# Nanobody against a Streptomyces transcriptional regulator: substitutions at a helix–strand site

The target is a transcriptional regulator from an unclassified Streptomyces, and the sequence shown may be only one domain of it. The site poses a mixed chemical problem. Greasy and aromatic residues (V54, L55, W59, V116, Y117) offer packing surface, but they sit among arginines (R51, R53, R57, R155) and exposed backbone. A binder has to bury nonpolar side chains there without leaving charges or hydrogen-bonding groups unsatisfied.

The binder is a nanobody. Every structure and every outcome below is computed, not measured, so whether any of these designs binds in reality is unknown.

Target: MQRLLDAWSPRPGYIRDRHWNFTDINEAARIVFGYGDSDHNCMVSFFTNVRYRVLQRHWADTAPDVIAGFRADAARYPEDPGFDRIAEELAQSSPEFAGLWDRHDVAEHTSAVKAVYHPEAGTLVFDATLLPLPELPGHHLILHNPRPSTDTQERLEQLMGTHSLVVSHPG

Starting binder: QVQLQESGGGLVQAGGSLRLSCVASGRSISGLLMVWFRQAPGKERKFVAAINSSGTYYAESVKGRFTISRDNAKNTVHLQMNSLKPEDTAVYYCHSVDWETDEDYWGKGTQVTVSS

Backbone model:
């Protein structure tokens, strides 16, 4: 799994389990999205990682879709209390999450456009693809490909080249 | 067409305070990501702080000392700089990102000099 993510570099990629916990993150995803050691769950990070929240394009408009996706995954495992436990904990710290969670929206998503502002590289725009992993039930591989009509590929290569010189060890 | 004009820079002793302003024209700042950068002589431009409708974000080196805010009625972004240090000496640039057009805009900068 990590070899696949490392081969996807310099493009961002990560794997999440059924509860959206990060199981594997490549270096590009850490640099581009600002995921650090305190980022353990994709939905929790969406609402509580301040850098990600402020620097993501259209964060408020995408938040309902994020929750609907989590709820759709939860519906596949109705006997699993882990989904409600995560939602209850996040609702105590995020009023925005609590309000959206009470709507009970459910939707499946297989791809999306993700745009973020990186302090060094500027605006980066990706086509994100979500792929289930048959050998790991409930796990999804999320891959980000630079959108061709933008300067993202060039900006990303320059950004990762700079960080490769500084952070050359396997992460 | 967004135009940005910074003001409020100057000379201040370490431990002092300054308040920078960035007046935008051509478009309402309520629909933009507004960013402060700074550049010391011979150094690369570095991120300081950002603000939009979803919140604020700070570089670690300024967190707790600097506060970014906006006044939508005056179409102005402010950077309140407290507990200034000599390493804060730089030209401070206002920057805006328009994600609807993918265009970036930069001000001319304002000099901040912190003496020890």
């Amino acid at each position: 799994m990590q070899r696949l993510l490392d081969a996807w570099s310099p493009r961002p990629g990560y794997i999440r389990d059924r509860h959206w916990n990060f199981t594997d993150i490549n270096e590009a995803a850490r640099i581009v999205f600002g995921y650090g050691d305190s980022d353990h769950n994709c939905m929790v990070s969406f609402f509580t990682n301040v850098r990600y929240r402020v620097l993501q394009r259209h964060w408020a408009d995408t938040a309902p879709d994020v929750i609907a996706g989590f709820r759709a995954d939860a519906a596949r495992y109705p006997e699993d209390p882990g989904f409600d436990r995560i939602a209850e904990e996040l609702a105590q710290s995020s009023p925005e999450f609590a309000g959206l969670w009470d709507r009970h929206d459910v939707a499946e998503h297989t791809s999306a456009v993700k745009a973020v502002y990186h302090p060094e590289a500027g605006t980066l725009v990706f086509d994100a693809t979500l792929l289930p992993l048959p050998e790991l039930p409930g796990h999804h591989l999320i891959l980000h490909n630079p959108r061709p009509s933008t300067d993202t590929q060039e900006r990303l290569e320059q950004l990762m080249g700079t960080h490769s010189l500084v952070v050359s060890h396997p992460g | 067409q967004v135009q940005l004009q910074e003001s409020g820079g100057g000379l201040v002793q370490a431990g002092g305070s300054l308040r920078l302003s960035c007046v935008a024209s051509g478009r309402s700042i309520s629909g933009l990501l507004m960013v402060w950068f700074r550049q010391a002589p011979g150094k690369e431009r570095k991120f300081v702080a950002a603000i939009n409708s979803s919140g604020t974000y700070y570089a670690e080196s300024v967190k707790g000392r600097f506060t970014i805010s906006r006044d939508n009625a005056k179409n102005t972004v402010h950077l309140q700089m407290n507990s200034l240090k000599p390493e804060d000496t730089a030209v401070y640039y206002c920057h805006s990102v328009d994600w609807e057009t993918d265009e970036d805009y930069w001000g001319k900068g304002t000099q901040v000099t912190v003496s020890s």

Numbering is sequential along each chain, not an antibody scheme. In the starting model, binder L33 (CDR1) packs against target L55 and Y117. In CDR2, the N52 side chain hydrogen-bonds to the backbone of V54, the backbone of S54 hydrogen-bonds to R53, and Y57 covers V50, R51, V54 and L55. In CDR3, H95 and V97 meet Y117, W99 spans L55 to Y117 and also hydrogen-bonds to T123, and D102 forms a salt bridge with R57. Framework residues F37 and F47 pack near P119.

Each variant is compared with the reference, meaning the best design so far. The starting binder is the first reference.

## L33E/G55M/H95M

If L33E/G55M/H95M is made, binding to the target is predicted to be much poorer, and the reference stays as it is. L33 packs on target L55 and Y117, H95 hydrogen-bonds to and packs on Y117, and G55 only grazes V54. The variant yields no trustworthy pose, so its new contacts cannot be read. Placing a charge where L33 meets nonpolar surface is a plausible contributor, but the three substitutions are not separated.

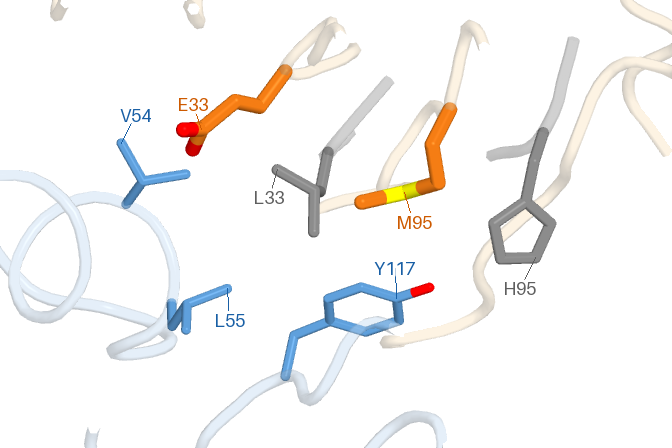
Close-up of L33E and H95M with target residues V54, L55 and Y117; the old side chains are gray, the new ones orange and the target's residues blue. Each close-up shows one of several predicted models, with close polar atoms joined by dashes; a bond that most other predictions lack is treated as absent in the text.

## L33N

L33N in the binder is expected to lower affinity for the target by a large margin, so the reference is unchanged. This CDR1 position is now tested alone. The leucine's packing on target L55 and Y117 is replaced by a polar amide, and the model no longer settles on a reliable arrangement. The likely reason is polarity: asparagine is a poor substitute for a nonpolar side chain against this surface.

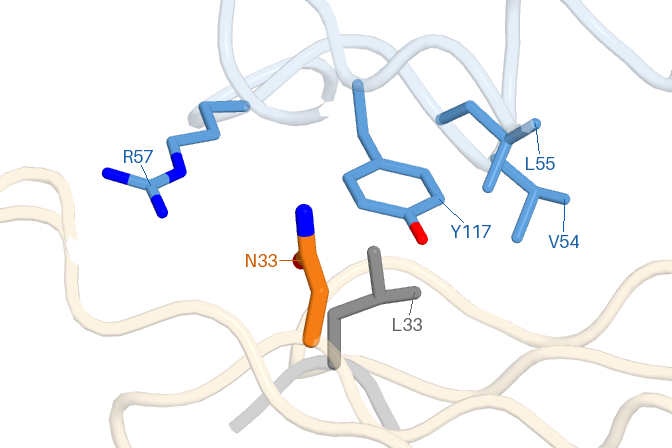
Close-up of L33N with target residues V54, L55, R57 and Y117.

## L33P/N52P/Y57F

There is reason to expect, from the prediction, that L33P/N52P/Y57F makes binding to the target much weaker; the reference is kept. In the reference, L33 packs on target L55 and Y117, N52 hydrogen-bonds to the V54 backbone, and Y57 covers V50, R51, V54 and L55. No dependable pose replaces these contacts. Proline at 52 cannot supply the side-chain hydrogen bond, which may contribute, but the loss cannot be assigned to one substitution.

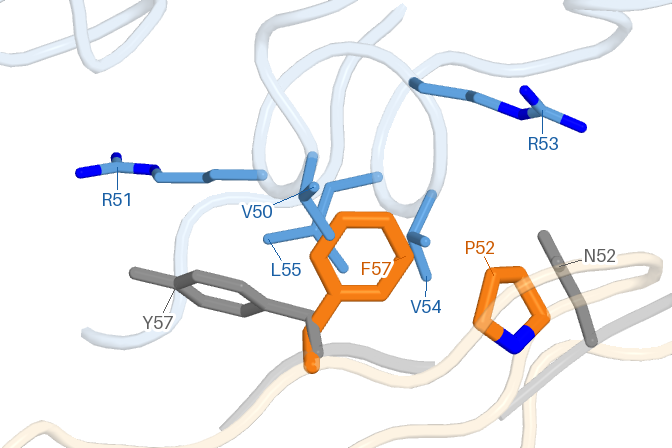
Close-up of Y57F and N52P, with the variant laid onto the earlier design's pose, and target residues V50, R51, R53, V54 and L55.

## N52D/G55L/V97A

Entry for N52D/G55L/V97A: relative to the reference, predicted binding deteriorates, and the variant is not carried forward. In CDR2, D52 loses the side-chain hydrogen bond to the V54 backbone and merely grazes V54 and Q56. L55 of the binder gains packing on target R53, while the neighboring S54 loses its backbone hydrogen bond to that arginine. In CDR3, A97 still packs on Y117, though with a smaller side chain. The lost hydrogen bonds may explain the decline, but the substitutions came together.

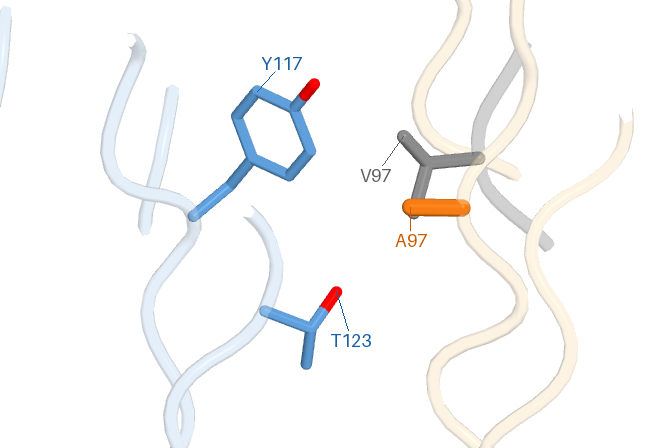
Close-up of V97A with target residues Y117 and T123.

## V97W

Following V97W, predicted binding to the target is reduced, and the reference stands. V97 sits in CDR3 and packs on target Y117. Tryptophan instead packs on W59 and A60, and the whole binder adopts a different pose. The new aromatic contact is therefore not a simple addition to the old interface. Size is the probable cause: the much bulkier side chain may not fit where valine did.

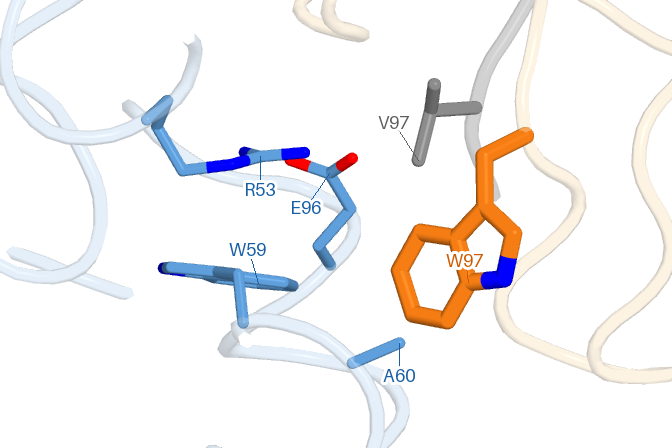
Close-up of V97W, with the old binder laid onto the new pose, and target residues R53, W59, A60 and E96.

## A50P/Y57N/W99G

If A50P/Y57N/W99G is made, binding to the target is likely to be far poorer according to the model, so the reference remains. W99 in CDR3 is the broadest contact in the reference, packing on target L55, Q56, R57 and Y117 and hydrogen-bonding to T123. Y57 covers the V50–L55 stretch, and A50 lightly touches V54 and L55. The variant has no reliable pose. Glycine removes the entire indole, a likely contributor, although the other two changes may matter as well.

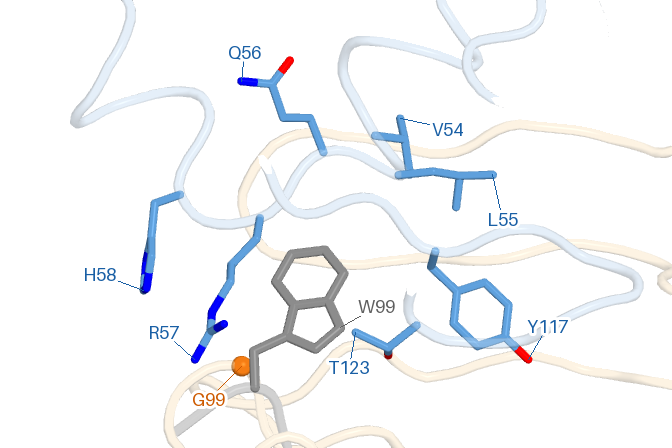
Close-up of W99G, with the variant laid onto the earlier design's pose, and target residues V54, L55, Q56, R57, H58, Y117 and T123.

## S54D

S54D in the binder is expected to raise affinity for the target, and this variant becomes the new reference. In CDR2, D54 keeps the backbone hydrogen bond to target R53 and adds packing on W59. Elsewhere, W99 gains packing on A115 and V116 but gives up its backbone hydrogen bond to R57. Since this is a single substitution, the gain belongs to it. A negative charge close to the basic R53 is a reasonable explanation, though no salt bridge is modelled.

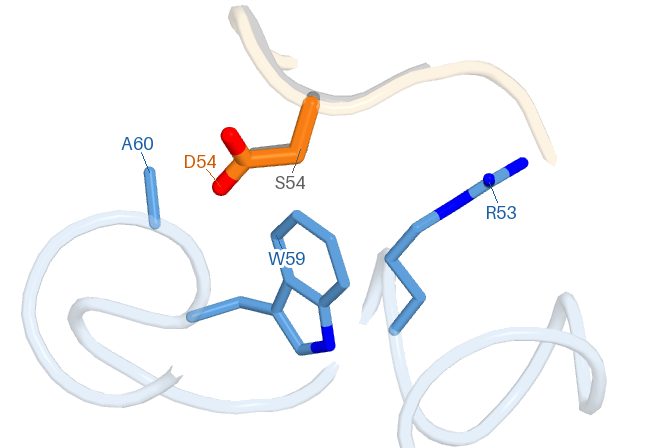
Close-up of S54D with target residues R53, W59 and A60.

## L33V/G55M/Y57V

There is reason to expect, on the computed models, that L33V/G55M/Y57V makes binding to the target much weaker; D54 stays in the reference without these changes. V33 only grazes target V54 and L55 and no longer packs on Y117. V57 keeps V50, R51 and V54 but drops L55. M55 gains packing on V50, R53 and V54, yet D54 loses both its contacts, and binder E44 comes near the like-charged target E120. Smaller side chains at 33 and 57 may leave the surface less well filled, but no single change can be blamed.

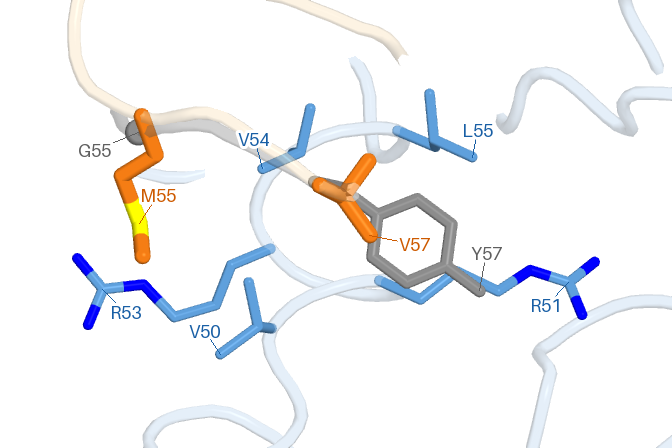
Close-up of Y57V and G55M with target residues V50, R51, R53, V54 and L55.

## V97M

Entry for V97M: relative to the reference, predicted binding deteriorates, so valine is retained. The CDR3 valine packs on target Y117; methionine gives that up and makes only marginal contact with T123. Methionine is nonpolar too, so greasiness alone does not satisfy this position. Its longer, more flexible side chain probably suits the space less well than compact valine.

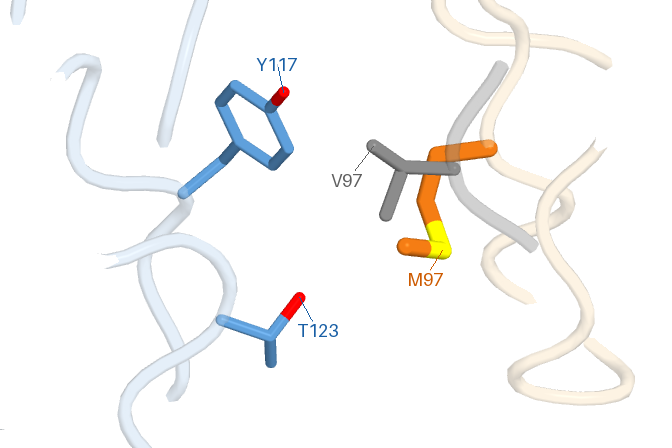
Close-up of V97M with target residues Y117 and T123.

## E100D

Following E100D, predicted binding to the target is unaltered, and the reference stays the same. E100, in CDR3, has no steady contact with the target, and D100 manages only a slight touch on H58. The negative charge is preserved on a shorter side chain. With so little contact before or after, a neutral result is unsurprising.

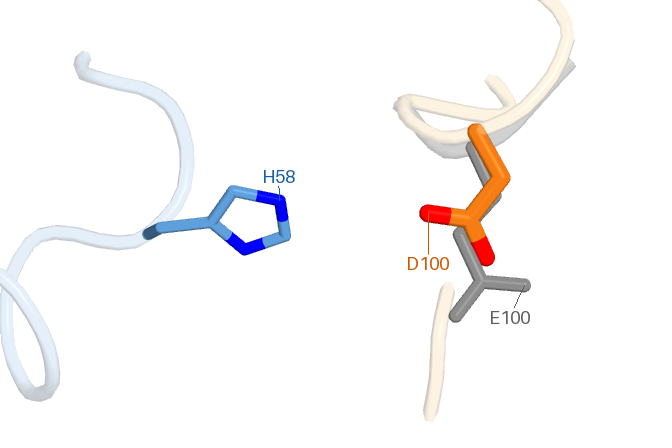
Close-up of E100D with target residue H58.

## S28P/Y57L/D104E

If S28P/Y57L/D104E is made, binding to the target is predicted to be comparable, and the reference is not replaced. P28 in CDR1 stays clear of the target, as S28 does. L57 still packs on V50, R51, V54 and L55. In CDR3, D104 has no steady contact, whereas E104 hydrogen-bonds to T123 and its backbone and forms a salt bridge with R155. W99 meanwhile trades A115, V116 and Y117 for L55 and Q56. That exchange may offset the new polar contacts.

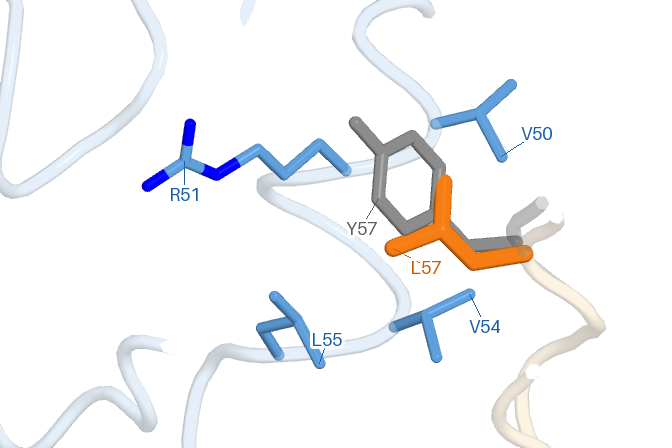
Close-up of Y57L with target residues V50, R51, V54 and L55.

## D54E/Y57Q/H95N

D54E/Y57Q/H95N in the binder is expected to lower affinity for the target sharply, so none of it is adopted. E54 forms a salt bridge with R53 and packs on W59 and A60, but loses the backbone hydrogen bond to R53. Q57 hydrogen-bonds to the R51 backbone, yet packs only on R51 and V54. N95 keeps a hydrogen bond to Y117 without the packing. W99 regains T123 and Q56 but leaves A115 and V116. Less nonpolar cover from 57 and 95 is one possible reason; the extra salt bridge evidently does not rescue the combination.

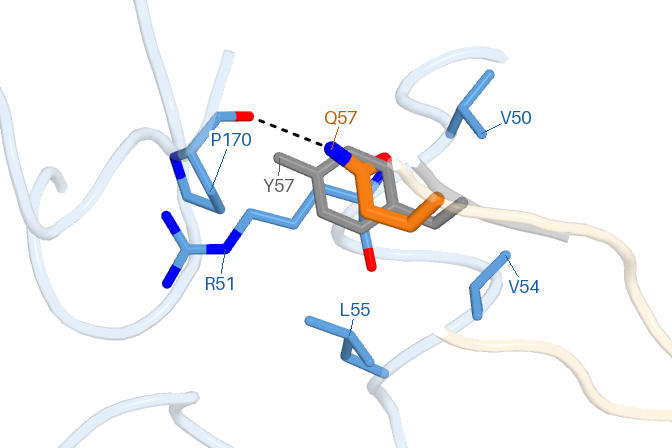
Close-up of Y57Q with target residues V50, R51, V54, L55 and P170.

## G31E/Y57L/T101V

There is reason to expect, from the models, that G31E/Y57L/T101V makes binding to the target neither stronger nor weaker; the reference continues. Positions 31 (CDR1) and 101 (CDR3) have no steady target contact before or after. L57 again packs on V50, R51, V54 and L55, and W99 adds Q56. Leucine probably suffices here because it is large and nonpolar enough to maintain the cover tyrosine provides.

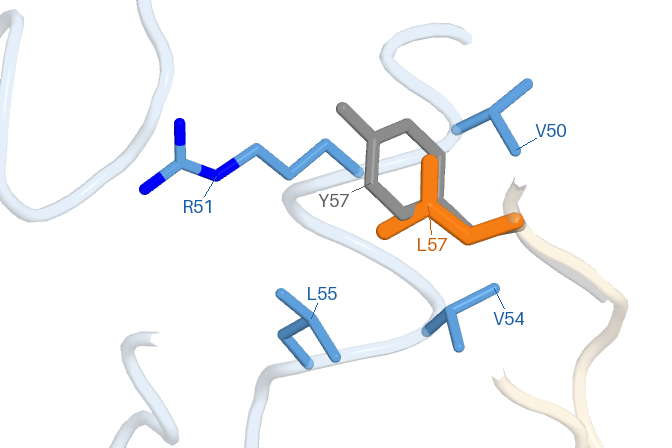
Close-up of Y57L with target residues V50, R51, V54 and L55.

## N52S/D102I/D104E

Entry for N52S/D102I/D104E: relative to the reference, predicted binding improves, and all three substitutions are carried forward together with D54. S52 retains the side-chain hydrogen bond to the V54 backbone. In CDR3, D102 has no steady contact in the current reference, while I102 packs on target T123 and V125. E104 hydrogen-bonds to T123 and its backbone and pairs with R155. W99 gains Q56 and loses packing on T123. Added nonpolar packing and a charge pair plausibly help, but their shares are not isolated.

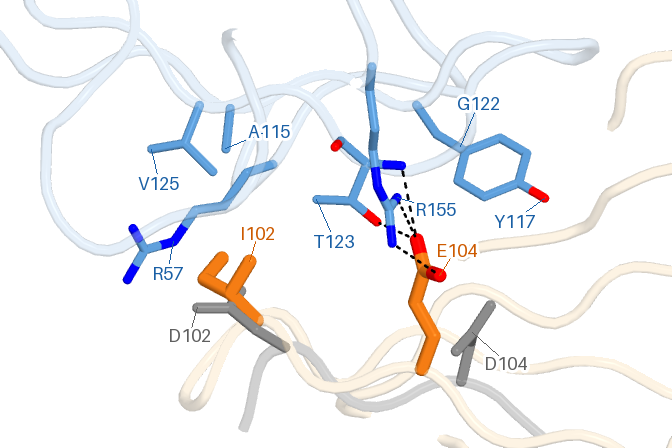
Close-up of D104E and D102I with target residues R57, A115, Y117, G122, T123, V125 and R155.

## A50M

Following A50M, predicted binding to the target is reduced, so A50 remains in the reference. The CDR2 alanine only brushes V54 and L55; methionine packs on both. That local gain comes with losses nearby: L33 and Y57 no longer pack on L55, and S52 loses its hydrogen bond to the V54 backbone. V35 picks up Y117. The larger side chain probably crowds out better-placed neighbors.

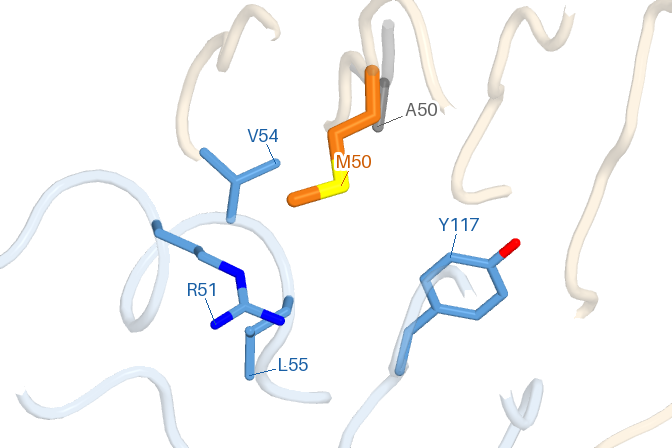
Close-up of A50M with target residues R51, V54, L55 and Y117.

## L33D

If L33D is made, binding to the target is likely to be much poorer, as computed, and L33 is kept. The leucine packs on L55 and Y117; with aspartate, no credible pose emerges. This single substitution fits the L33N result: a polar or charged group is probably a bad match for the nonpolar surface here, even with arginines elsewhere in the site.

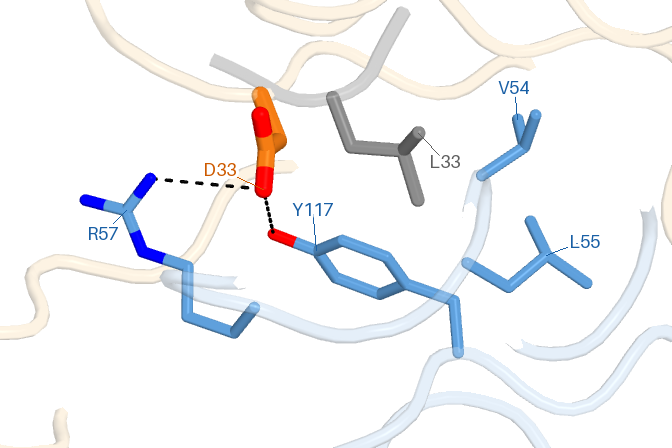
Close-up of L33D with target residues V54, L55, R57 and Y117.

## S52L

S52L in the binder is expected to lower affinity for the target greatly, leaving S52 in the reference. Leucine packs on V54 but cannot make the side-chain hydrogen bond that serine makes to its backbone. The adjacent D54 also loses its backbone hydrogen bond to R53 and its packing on W59, while W99 gains T123. Replacing a small polar side chain with a bulky nonpolar one is the likely problem.

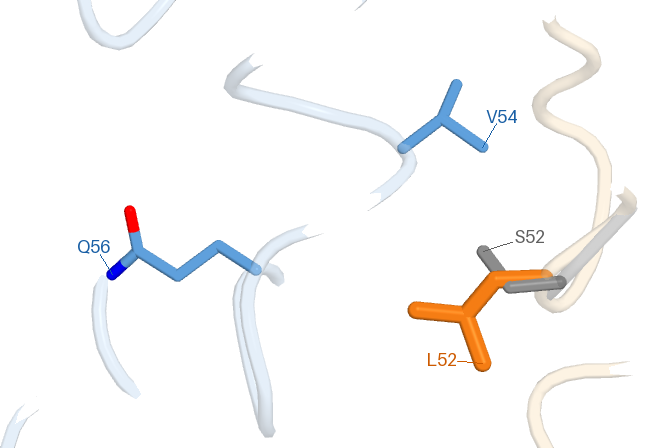
Close-up of S52L with target residues V54 and Q56.

## S52M

There is reason to expect, again by prediction, that S52M makes binding to the target much weaker, and the reference is unchanged. Methionine merely grazes V54 and loses the hydrogen bond to its backbone. D54 again loses R53 and W59, and W99 loses Q56. As with leucine, the side chain is larger and lacks serine's hydrogen-bonding group, which probably explains the decline.

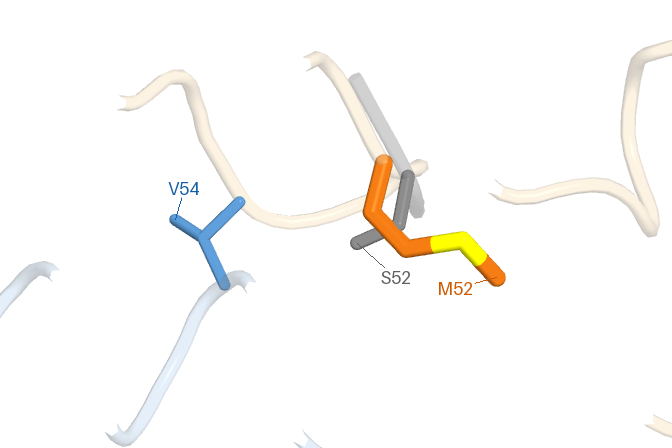
Close-up of S52M with target residue V54.

## Best design

The overall best is the N52S/D102I/D104E variant, which also carries S54D. It is predicted to bind far better than the starting binder, with a confidently modelled interface.

Final binder: QVQLQESGGGLVQAGGSLRLSCVASGRSISGLLMVWFRQAPGKERKFVAAISSDGTYYAESVKGRFTISRDNAKNTVHLQMNSLKPEDTAVYYCHSVDWETIEEYWGKGTQVTVSS

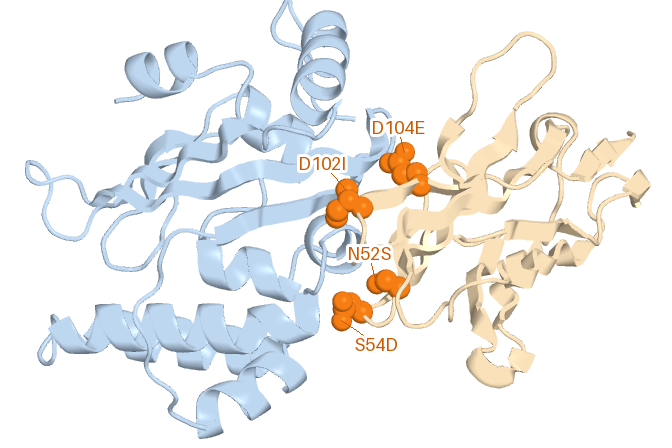
The whole final complex, with the target pale blue, the binder pale orange and the side chains that differ from the start shown as orange spheres.

## What this target wants from a binder

The predictions favor a nonpolar L33 against target L55 and Y117. Asparagine and aspartate each fail there alone, and every other replacement sits in a losing combination. At 97, they favor compact valine: tryptophan and methionine each weaken predicted binding, and alanine appears only in a weaker combination.

CDR2 calls for more polar chemistry. Position 52 needs a small side chain able to hydrogen-bond to the V54 backbone; asparagine and serine do this, while leucine and methionine do not. Aspartate at 54 suits the neighborhood of R53 and W59. Position 50 should stay small. Position 57 appears to need a broad nonpolar surface, met by tyrosine or leucine, though its other replacements were never tested alone.

In CDR3, H95 and W99 are best retained for their contacts around Y117, with the caution that their replacements were tested only in company. Isoleucine at 102 and glutamate at 104 offer packing on T123 and V125 and a charge pair with R155. Their benefit is predicted only jointly with N52S, and E104 in another combination brings no net gain.

The main things to avoid are polar groups at 33, bulk at 50 or 97, and greasy side chains at 52. A new contact is not a gain in itself: several variants add one while disturbing neighbors that matter more.